# Designing a minibinder against a Fabaceae transferase

The target was a transferase from Fabaceae, the legume family.

Target sequence: MPAGLVAGISQSLPKLKIEAVLSVRPWKVSEPRRVRQVLMSDTDTIVKTKGIHGCYQIVLYYEFLNEKECDKFLAGWIVESLSSALVEHPLLSGRLKRKDSDEHETLLEIVSNDSGIRLYEVRFPMVLSEFLALRAEKEHLEAELVFWKDIDEHNPQFSPLFYVQVTQFECGGYTIGISCSLLLADALVVKNFLKTWADIHYSMLLQREEIKTPIFHHPLFYEPPPADVINRTRCRRAHGIAFKVTTKDLNLNQEFWREVAMLCIEEAEQKLHKREWTEFSLFVKESCEVIKVEGHSKSGYCKKVLEQSLKNEISGGTWNDFGKCVMFHEGNKPVLVSRWIGSIVDDGIVVVVPSPEEKASAVITVSLP

Starting minibinder: SREKLIEIIEEASELLDEYIKNGFDPELFDRLLDVADQVGDLSLEEQKEASKRIEELFKERGLEARIRVPE

Structure prediction before any mutation:
Amino acid sequence: MPAGLVAGISQSLPKLKIEAVLSVRPWKVSEPRRVRQVLMSDTDTIVKTKGIHGCYQIVLYYEFLNEKECDKFLAGWIVESLSSALVEHPLLSGRLKRKDSDEHETLLEIVSNDSGIRLYEVRFPMVLSEFLALRAEKEHLEAELVFWKDIDEHNPQFSPLFYVQVTQFECGGYTIGISCSLLLADALVVKNFLKTWADIHYSMLLQREEIKTPIFHHPLFYEPPPADVINRTRCRRAHGIAFKVTTKDLNLNQEFWREVAMLCIEEAEQKLHKREWTEFSLFVKESCEVIKVEGHSKSGYCKKVLEQSLKNEISGGTWNDFGKCVMFHEGNKPVLVSRWIGSIVDDGIVVVVPSPEEKASAVITVSLP
Amino acid sequence: SREKLIEIIEEASELLDEYIKNGFDPELFDRLLDVADQVGDLSLEEQKEASKRIEELFKERGLEARIRVPE
Repeated sequence: MPAGLVAGISQSLPKLKIEAVLSVRPWKVSEPRRVRQVLMSDTDTIVKTKGIHGCYQIVLYYEFLNEKECDKFLAGWIVESLSSALVEHPLLSGRLKRKDSDEHETLLEIVSNDSGIRLYEVRFPMVLSEFLALRAEKEHLEAELVFWKDIDEHNPQFSPLFYVQVTQFECGGYTIGISCSLLLADALVVKNFLKTWADIHYSMLLQREEIKTPIFHHPLFYEPPPADVINRTRCRRAHGIAFKVTTKDLNLNQEFWREVAMLCIEEAEQKLHKREWTEFSLFVKESCEVIKVEGHSKSGYCKKVLEQSLKNEISGGTWNDFGKCVMFHEGNKPVLVSRWIGSIVDDGIVVVVPSPEEKASAVITVSLP
Repeated sequence: SREKLIEIIEEASELLDEYIKNGFDPELFDRLLDVADQVGDLSLEEQKEASKRIEELFKERGLEARIRVPE
């Protein structure tokens, strides 16, 4: 099949141009430093390597409102507002660290050390409406609007956990693309960050006369690099299916979450007609300070009957309504919002987020390859 | 520590030279940023010093960089 050599190379999309690559740090020192423990299975080496690779990705699409000062504000003030938003979300600017007192156990943690997030300012030499038409047929083309470099398994302290790509299209359209490690975020965390950022940005625009020089921006390259960014990780993409689970069981330990995860997987297999996968990674966000990551094989799990109090609800509406209020300018709502889970590992991914307010309830997101 | 500061500056200098030699390769630039971000692990005084040293490395090569140290 000679088509694989010829048809696969960028025939329908022009090459994007990287205008700037920036590290954006919170403008204020993060004190006290926050730590999130990442607890990985000690009995499965595969879990340690696979559990750090997933990311949550989102693209917000905006039409241009044709205000000439917006270009200057977008290029300069979006970085300033981003730096301010990071003060309120210090773990996003953090890094993974190995905390290992001997070689028999490896503990990872995320430390809010103000290392920053990575920002790409990009120009796409096409009109946004043309991209949207192509996207409607080939959703995977949205990978061009996010940036993700997979975490370095051997030196994870070098890897940013959060990336932002701002893409300007011809005729004023633009997108905000987010990539965030699953070790940091679920959809709610990213939603709250985006809302904070946009609100700060809008507030800064209202107070133009009080904002001095936007000098936080630092372009670290002399010439535009080639459009194809070699360091971009190509991820497999799947939309998650969200389940709301409630139970009368008062013992919500790890074994309970494993059992509930399997039930949600079976439901997702049925809805997605996907049964060819063999392994999955389970992420359980136990608290703001602890996330547990386990690798599992599909085979060998015994299905247990759960009590009638367990409810399987699909929360598609909450995912679909995400981003309506994320306005960087007054009245400029996103015209489209896309969300997915990306990974280089061809496994299932299950993310459990227990409710902090409602004991015995959780949202469980399942993504099948 | 002082030793970590020196390591960061030396590695950044080498990557910057390779970046230029290889036609401003974006992969090398990303690796340079990954190394430079390690200044977050230094004391605030060392961060100020490292940031100035890195900015000087760029300037010596006809390039510009600006690094903001948190307050």

All structures and effects on binding described here were predicted by computer, not measured.

## The binder's loops and helix 2

The first design combined R31→Q + E64→F. Neither binder residue, R31 in helix 2 or E64 in a loop, had a steady contact with the target. The pair ranked worse than the starting design, which remained the baseline. F64 settled against the target's Y222 while Q31 stayed unengaged, so the contacts did not explain the decline.

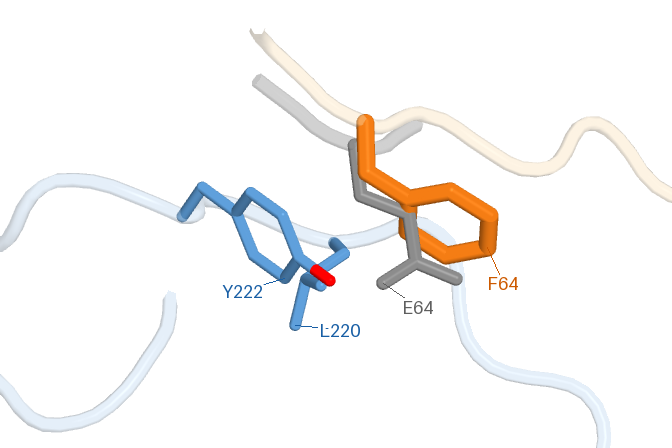
E64→F near the target's L220 and Y222, with the old side chain in gray, the new one in orange and target residues in blue. Throughout, dashed lines are the polar contacts of just the one model drawn; the text follows the consensus of the predictions, so the two can differ.

Next came D25→W + D34→Q. Loop residue D25 had no regular partner, whereas D34 in helix 2 formed salt bridges with the target's R118 and K149 and leaned on F158. This design ranked far worse, and the complex could not be modelled with confidence. Removing a negative charge beside basic residues was a plausible cause, but the bulky tryptophan could also have been responsible.

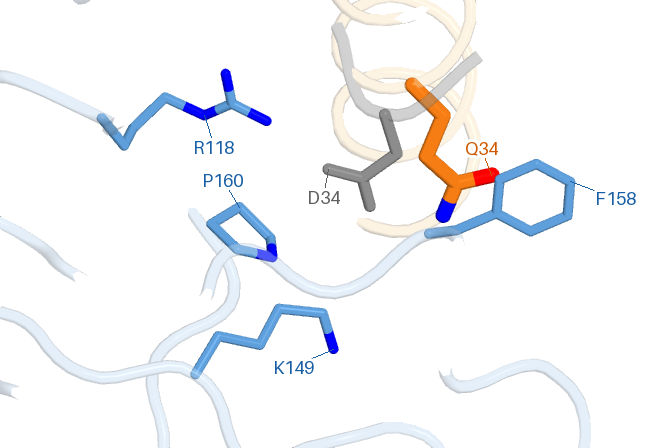
D34→Q with the target's R118, K149, F158 and P160.

R66→Y changed a loop arginine that only grazed the target's L220. The design was predicted to bind more tightly and became the baseline. Y66 lay against the target's T213 and P214, suggesting that a flat ring suited this loop surface better than a flexible, charged chain.

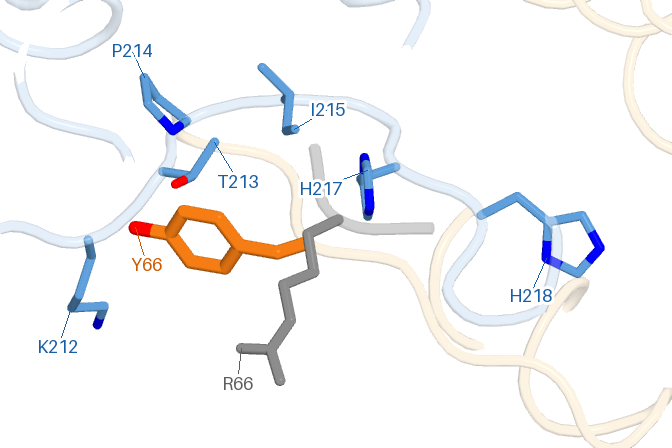
R66→Y beside the target's T213, P214, I215 and neighboring residues.

## Helices 1 and 3

In helix 1, Y19→F removed the hydroxyl from a tyrosine that both hydrogen-bonded to the target's H218 and rested against it. Predicted binding became far worse, with no reliable placement of the binder. Since phenylalanine keeps the ring, the hydroxyl probably mattered, perhaps by fixing the ring's position against the histidine.

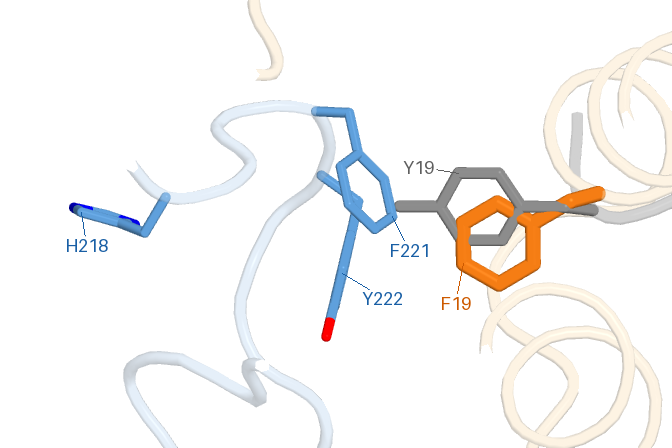
Y19→F near the target's H218, F221 and Y222.

A36→I + L44→I paired a helix 2 alanine that lacked steady target contacts with a helix 3 leucine that touched the target's V29. The combination ranked better, and both mutations were carried forward. I44 still met V29, I36 remained out of contact, and the binder's Q47 gained a hydrogen bond to the target's R25. The isoleucines may have adjusted how the helices sat together, though neither could be credited alone.

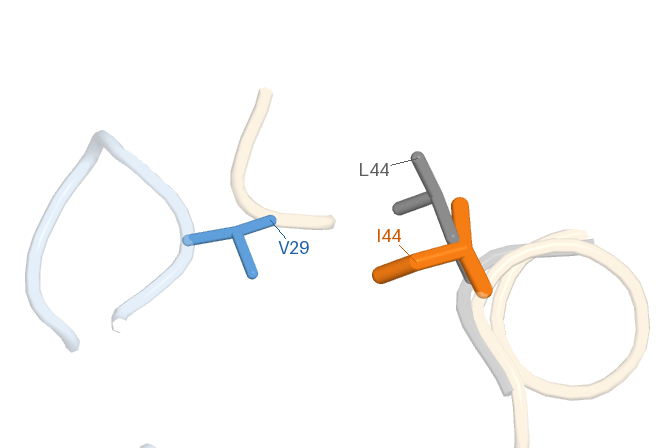
L44→I next to the target's V29.

## The binding face of helix 2

D30→W replaced a well-connected aspartate. It had salt bridges to the target's R118 and K149, a hydrogen bond to Y120 and a backbone hydrogen bond with R118. The design ranked far below the baseline and yielded no trustworthy binding arrangement. A small carboxylate complements these polar partners, whereas tryptophan would lose the salt bridges and probably crowd the site.

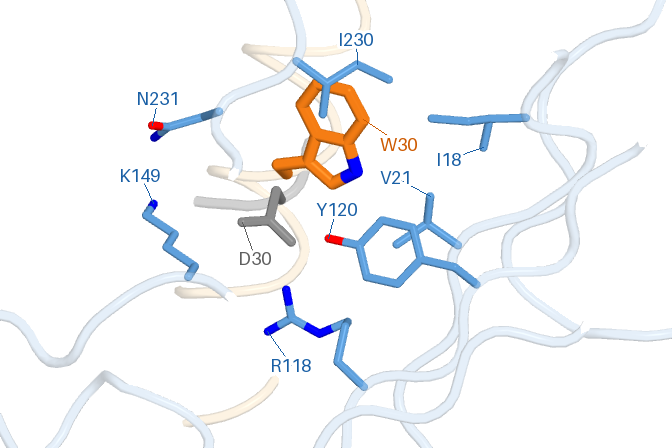
D30→W among target residues including R118, Y120 and K149.

One helical turn along, L33→Q altered a leucine nestled against the target's V21, L22, R118 and F216. The model predicted weaker binding. Q33 hydrogen-bonded to the target's S23 and touched R118 and L220, but the binder shifted. Its E27 and F29 found new contacts, while its D30 lost its bonds to the target's R118 and Y120. The leucine had likely filled a hydrophobic patch and held that polar network in register.

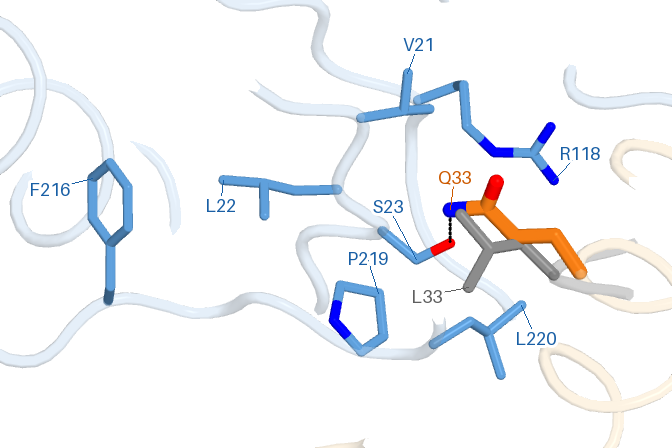
L33→Q with the target's V21, L22, S23, R118 and F216.

Q38→E put a negative charge on a side chain that had rested against the target's Q157 and F158 and hydrogen-bonded to the Q157 backbone. It was predicted to bind far more weakly. E38 kept only the F158 contact, and the binder moved, forming new contacts with the target's E223 and N231 but again breaking the bonds from its D30 to R118 and Y120. A carboxylate may have been poorly accommodated against an aromatic ring, on a helix face already rich in acidic residues.

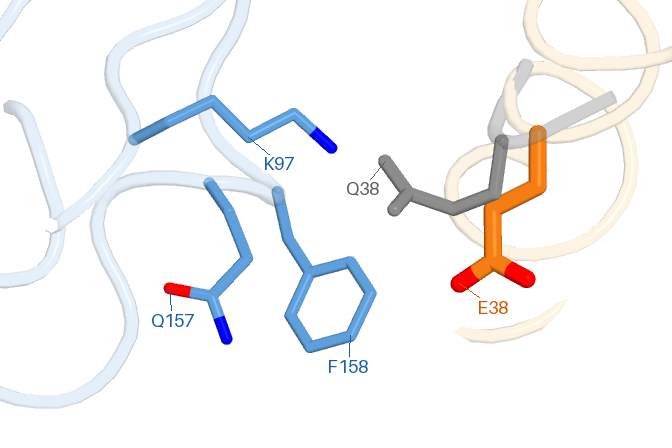
Q38→E near the target's K97, Q157 and F158.

## Position 66 and the start of helix 2

I36→L + Y66→N revisited earlier changes. The binder's I36 had no steady target partner, while Y66 now covered the target's T213, P214 and I215. This design ranked worse, so isoleucine and tyrosine stayed. L36 was also out of contact, and N66 merely brushed the target's P214 through H217. The result fitted a preference for a broad ring at 66, although the change at 36 could have contributed.

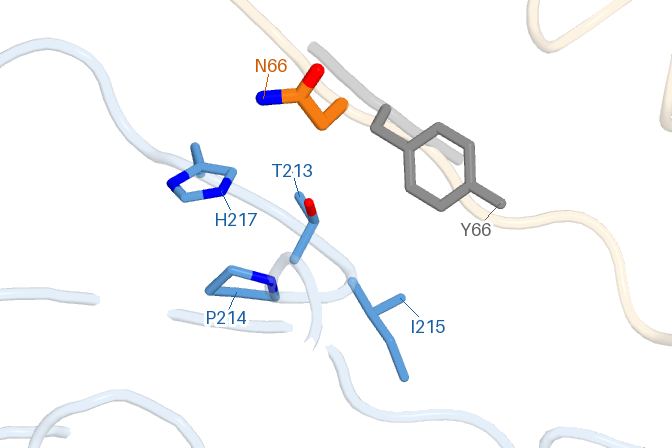
Y66→N beside the target's T213, P214, I215 and H217.

At the start of helix 2, P26→L replaced a binder proline that touched the target's V229 and I230. With tighter predicted binding, this design became the new baseline. L26 kept those neighbors and also reached the target's I18, H218 and P225, although the binder's Y66 lost touch with P214. Leucine's longer reach probably filled a largely hydrophobic hollow that proline had only partly occupied.

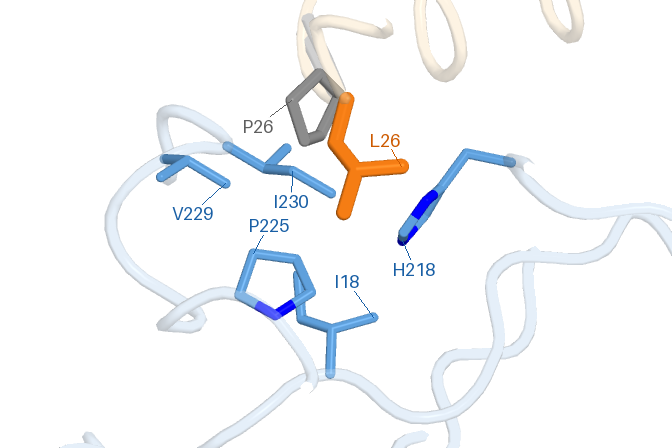
P26→L among the target's I18, H218, P225, V229 and I230.

E27→R reversed the charge next door. The glutamate had formed a salt bridge with the target's K149, touched N231 and hydrogen-bonded to its backbone. The ranking was essentially unchanged, and the baseline kept E27. The arginine lay along the target's V229, I230 and N231, bonding to the V229 backbone. Meanwhile, the binder's D30 lost contact with I230, and its D34 picked up a salt bridge to K149, which may have compensated for the missing one.

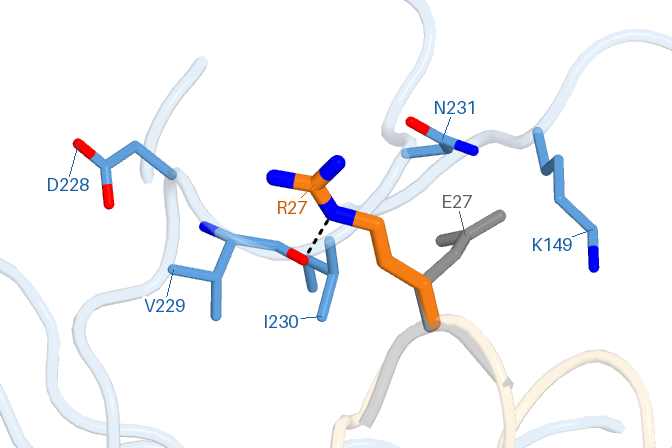
E27→R with the target's K149, V229, I230 and N231.

## The flanks of helix 2 and nearby loops

Q38→M returned to the glutamine that sat against the target's Q157 and F158 and bonded to the Q157 backbone. The design was predicted to bind about as well as the baseline and was not kept. M38 touched both target residues without the hydrogen bond. That bond therefore seemed dispensable, making charge the likelier problem with glutamate.

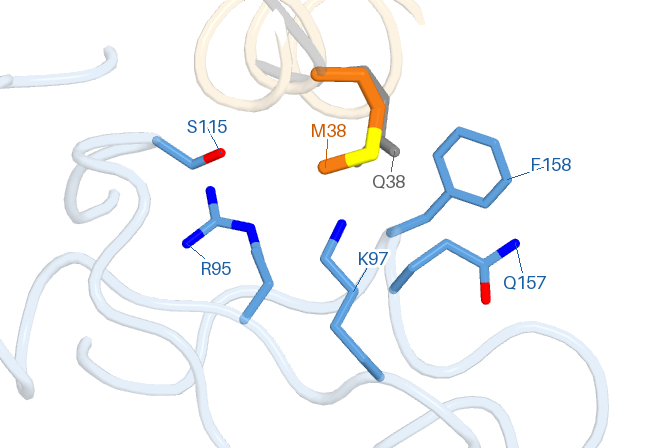
Q38→M near the target's K97, Q157 and F158.

F29→V + R68→W changed a helix 2 phenylalanine that contacted the target's V21 and F216, along with a loop arginine. R68 had a salt bridge to the target's E80, a backbone hydrogen bond with R25 and a contact with W27. The pair ranked about level with the baseline and was set aside. The new valine met the target's V21 and F221. W68 lost the salt bridge but kept the other interactions, bonded to the W27 backbone and reached H217. The binder shifted, costing its L26 and E27 some contacts, so gains and losses may have cancelled.

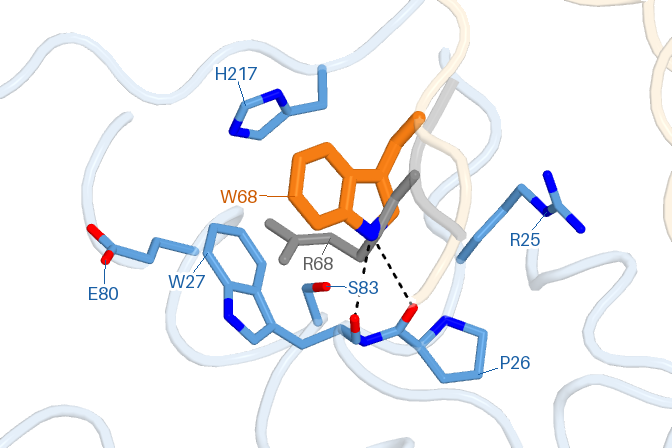
R68→W with the target's R25, W27, E80 and H217.

G23→Y placed a large ring at a binder loop position that had only skimmed the target's F221. Predicted binding hardly changed, and the glycine stayed. Y23 found no lasting partner, which probably explained why the extra bulk brought no benefit. Elsewhere, the binder's Q38 lost its hydrogen bond to the target's Q157.

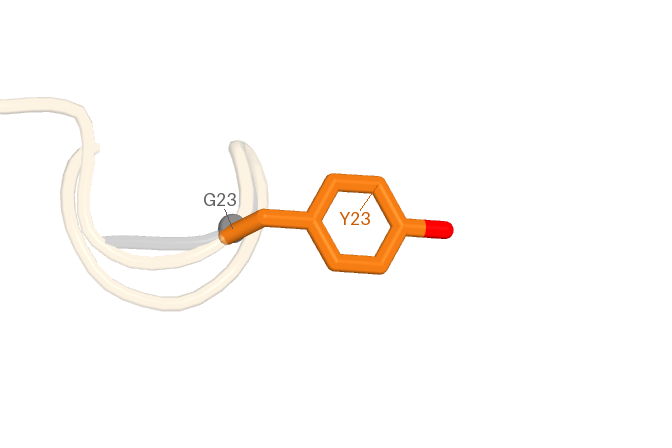
G23→Y, with no target residue close enough to be drawn.

## What this target wants from a binder

The best design carried P26→L + A36→I + L44→I + R66→Y. It ranked far better than the start, and its interface was predicted with confidence.

Final sequence: SREKLIEIIEEASELLDEYIKNGFDLELFDRLLDVIDQVGDLSIEEQKEASKRIEELFKERGLEAYIRVPE

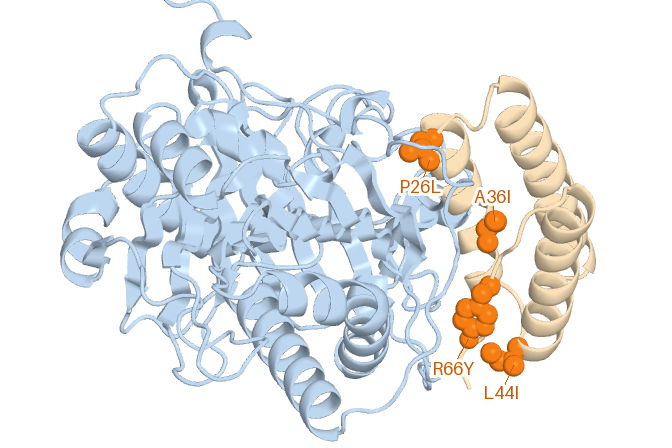
The final complex, with the target in pale blue, the binder in pale orange and the changed side chains as orange spheres.

The predictions favored a helix 2 that combined acidic and hydrophobic side chains. The binder's D30, D34, D37 and D41 faced the target's basic R95, K97, R118 and K149. Of these aspartates, only D30 was changed alone, and it did not tolerate tryptophan. Leucine suited position 33, against the target's V21, L22 and F216, and position 26, in the hollow around I18, P225, V229 and I230. Position 38 accepted uncharged glutamine or methionine beside the target's F158, while position 27 tolerated either charge.

Outside that helix, the predictions favored tyrosine at binder positions 19 and 66, and isoleucines at 36 and 44 as a pair. The reasons for the tyrosines remained tentative: in the final model, Y19 touched the target's H218 without the hydrogen bond, and Y66 showed no steady contact.

The predictions argued against bulk in place of the binder's D30, a polar residue at 33, a negative charge at 38 and removal of the Y19 hydroxyl. New contacts elsewhere did not make up for pulling D30 away from the target's R118 and Y120.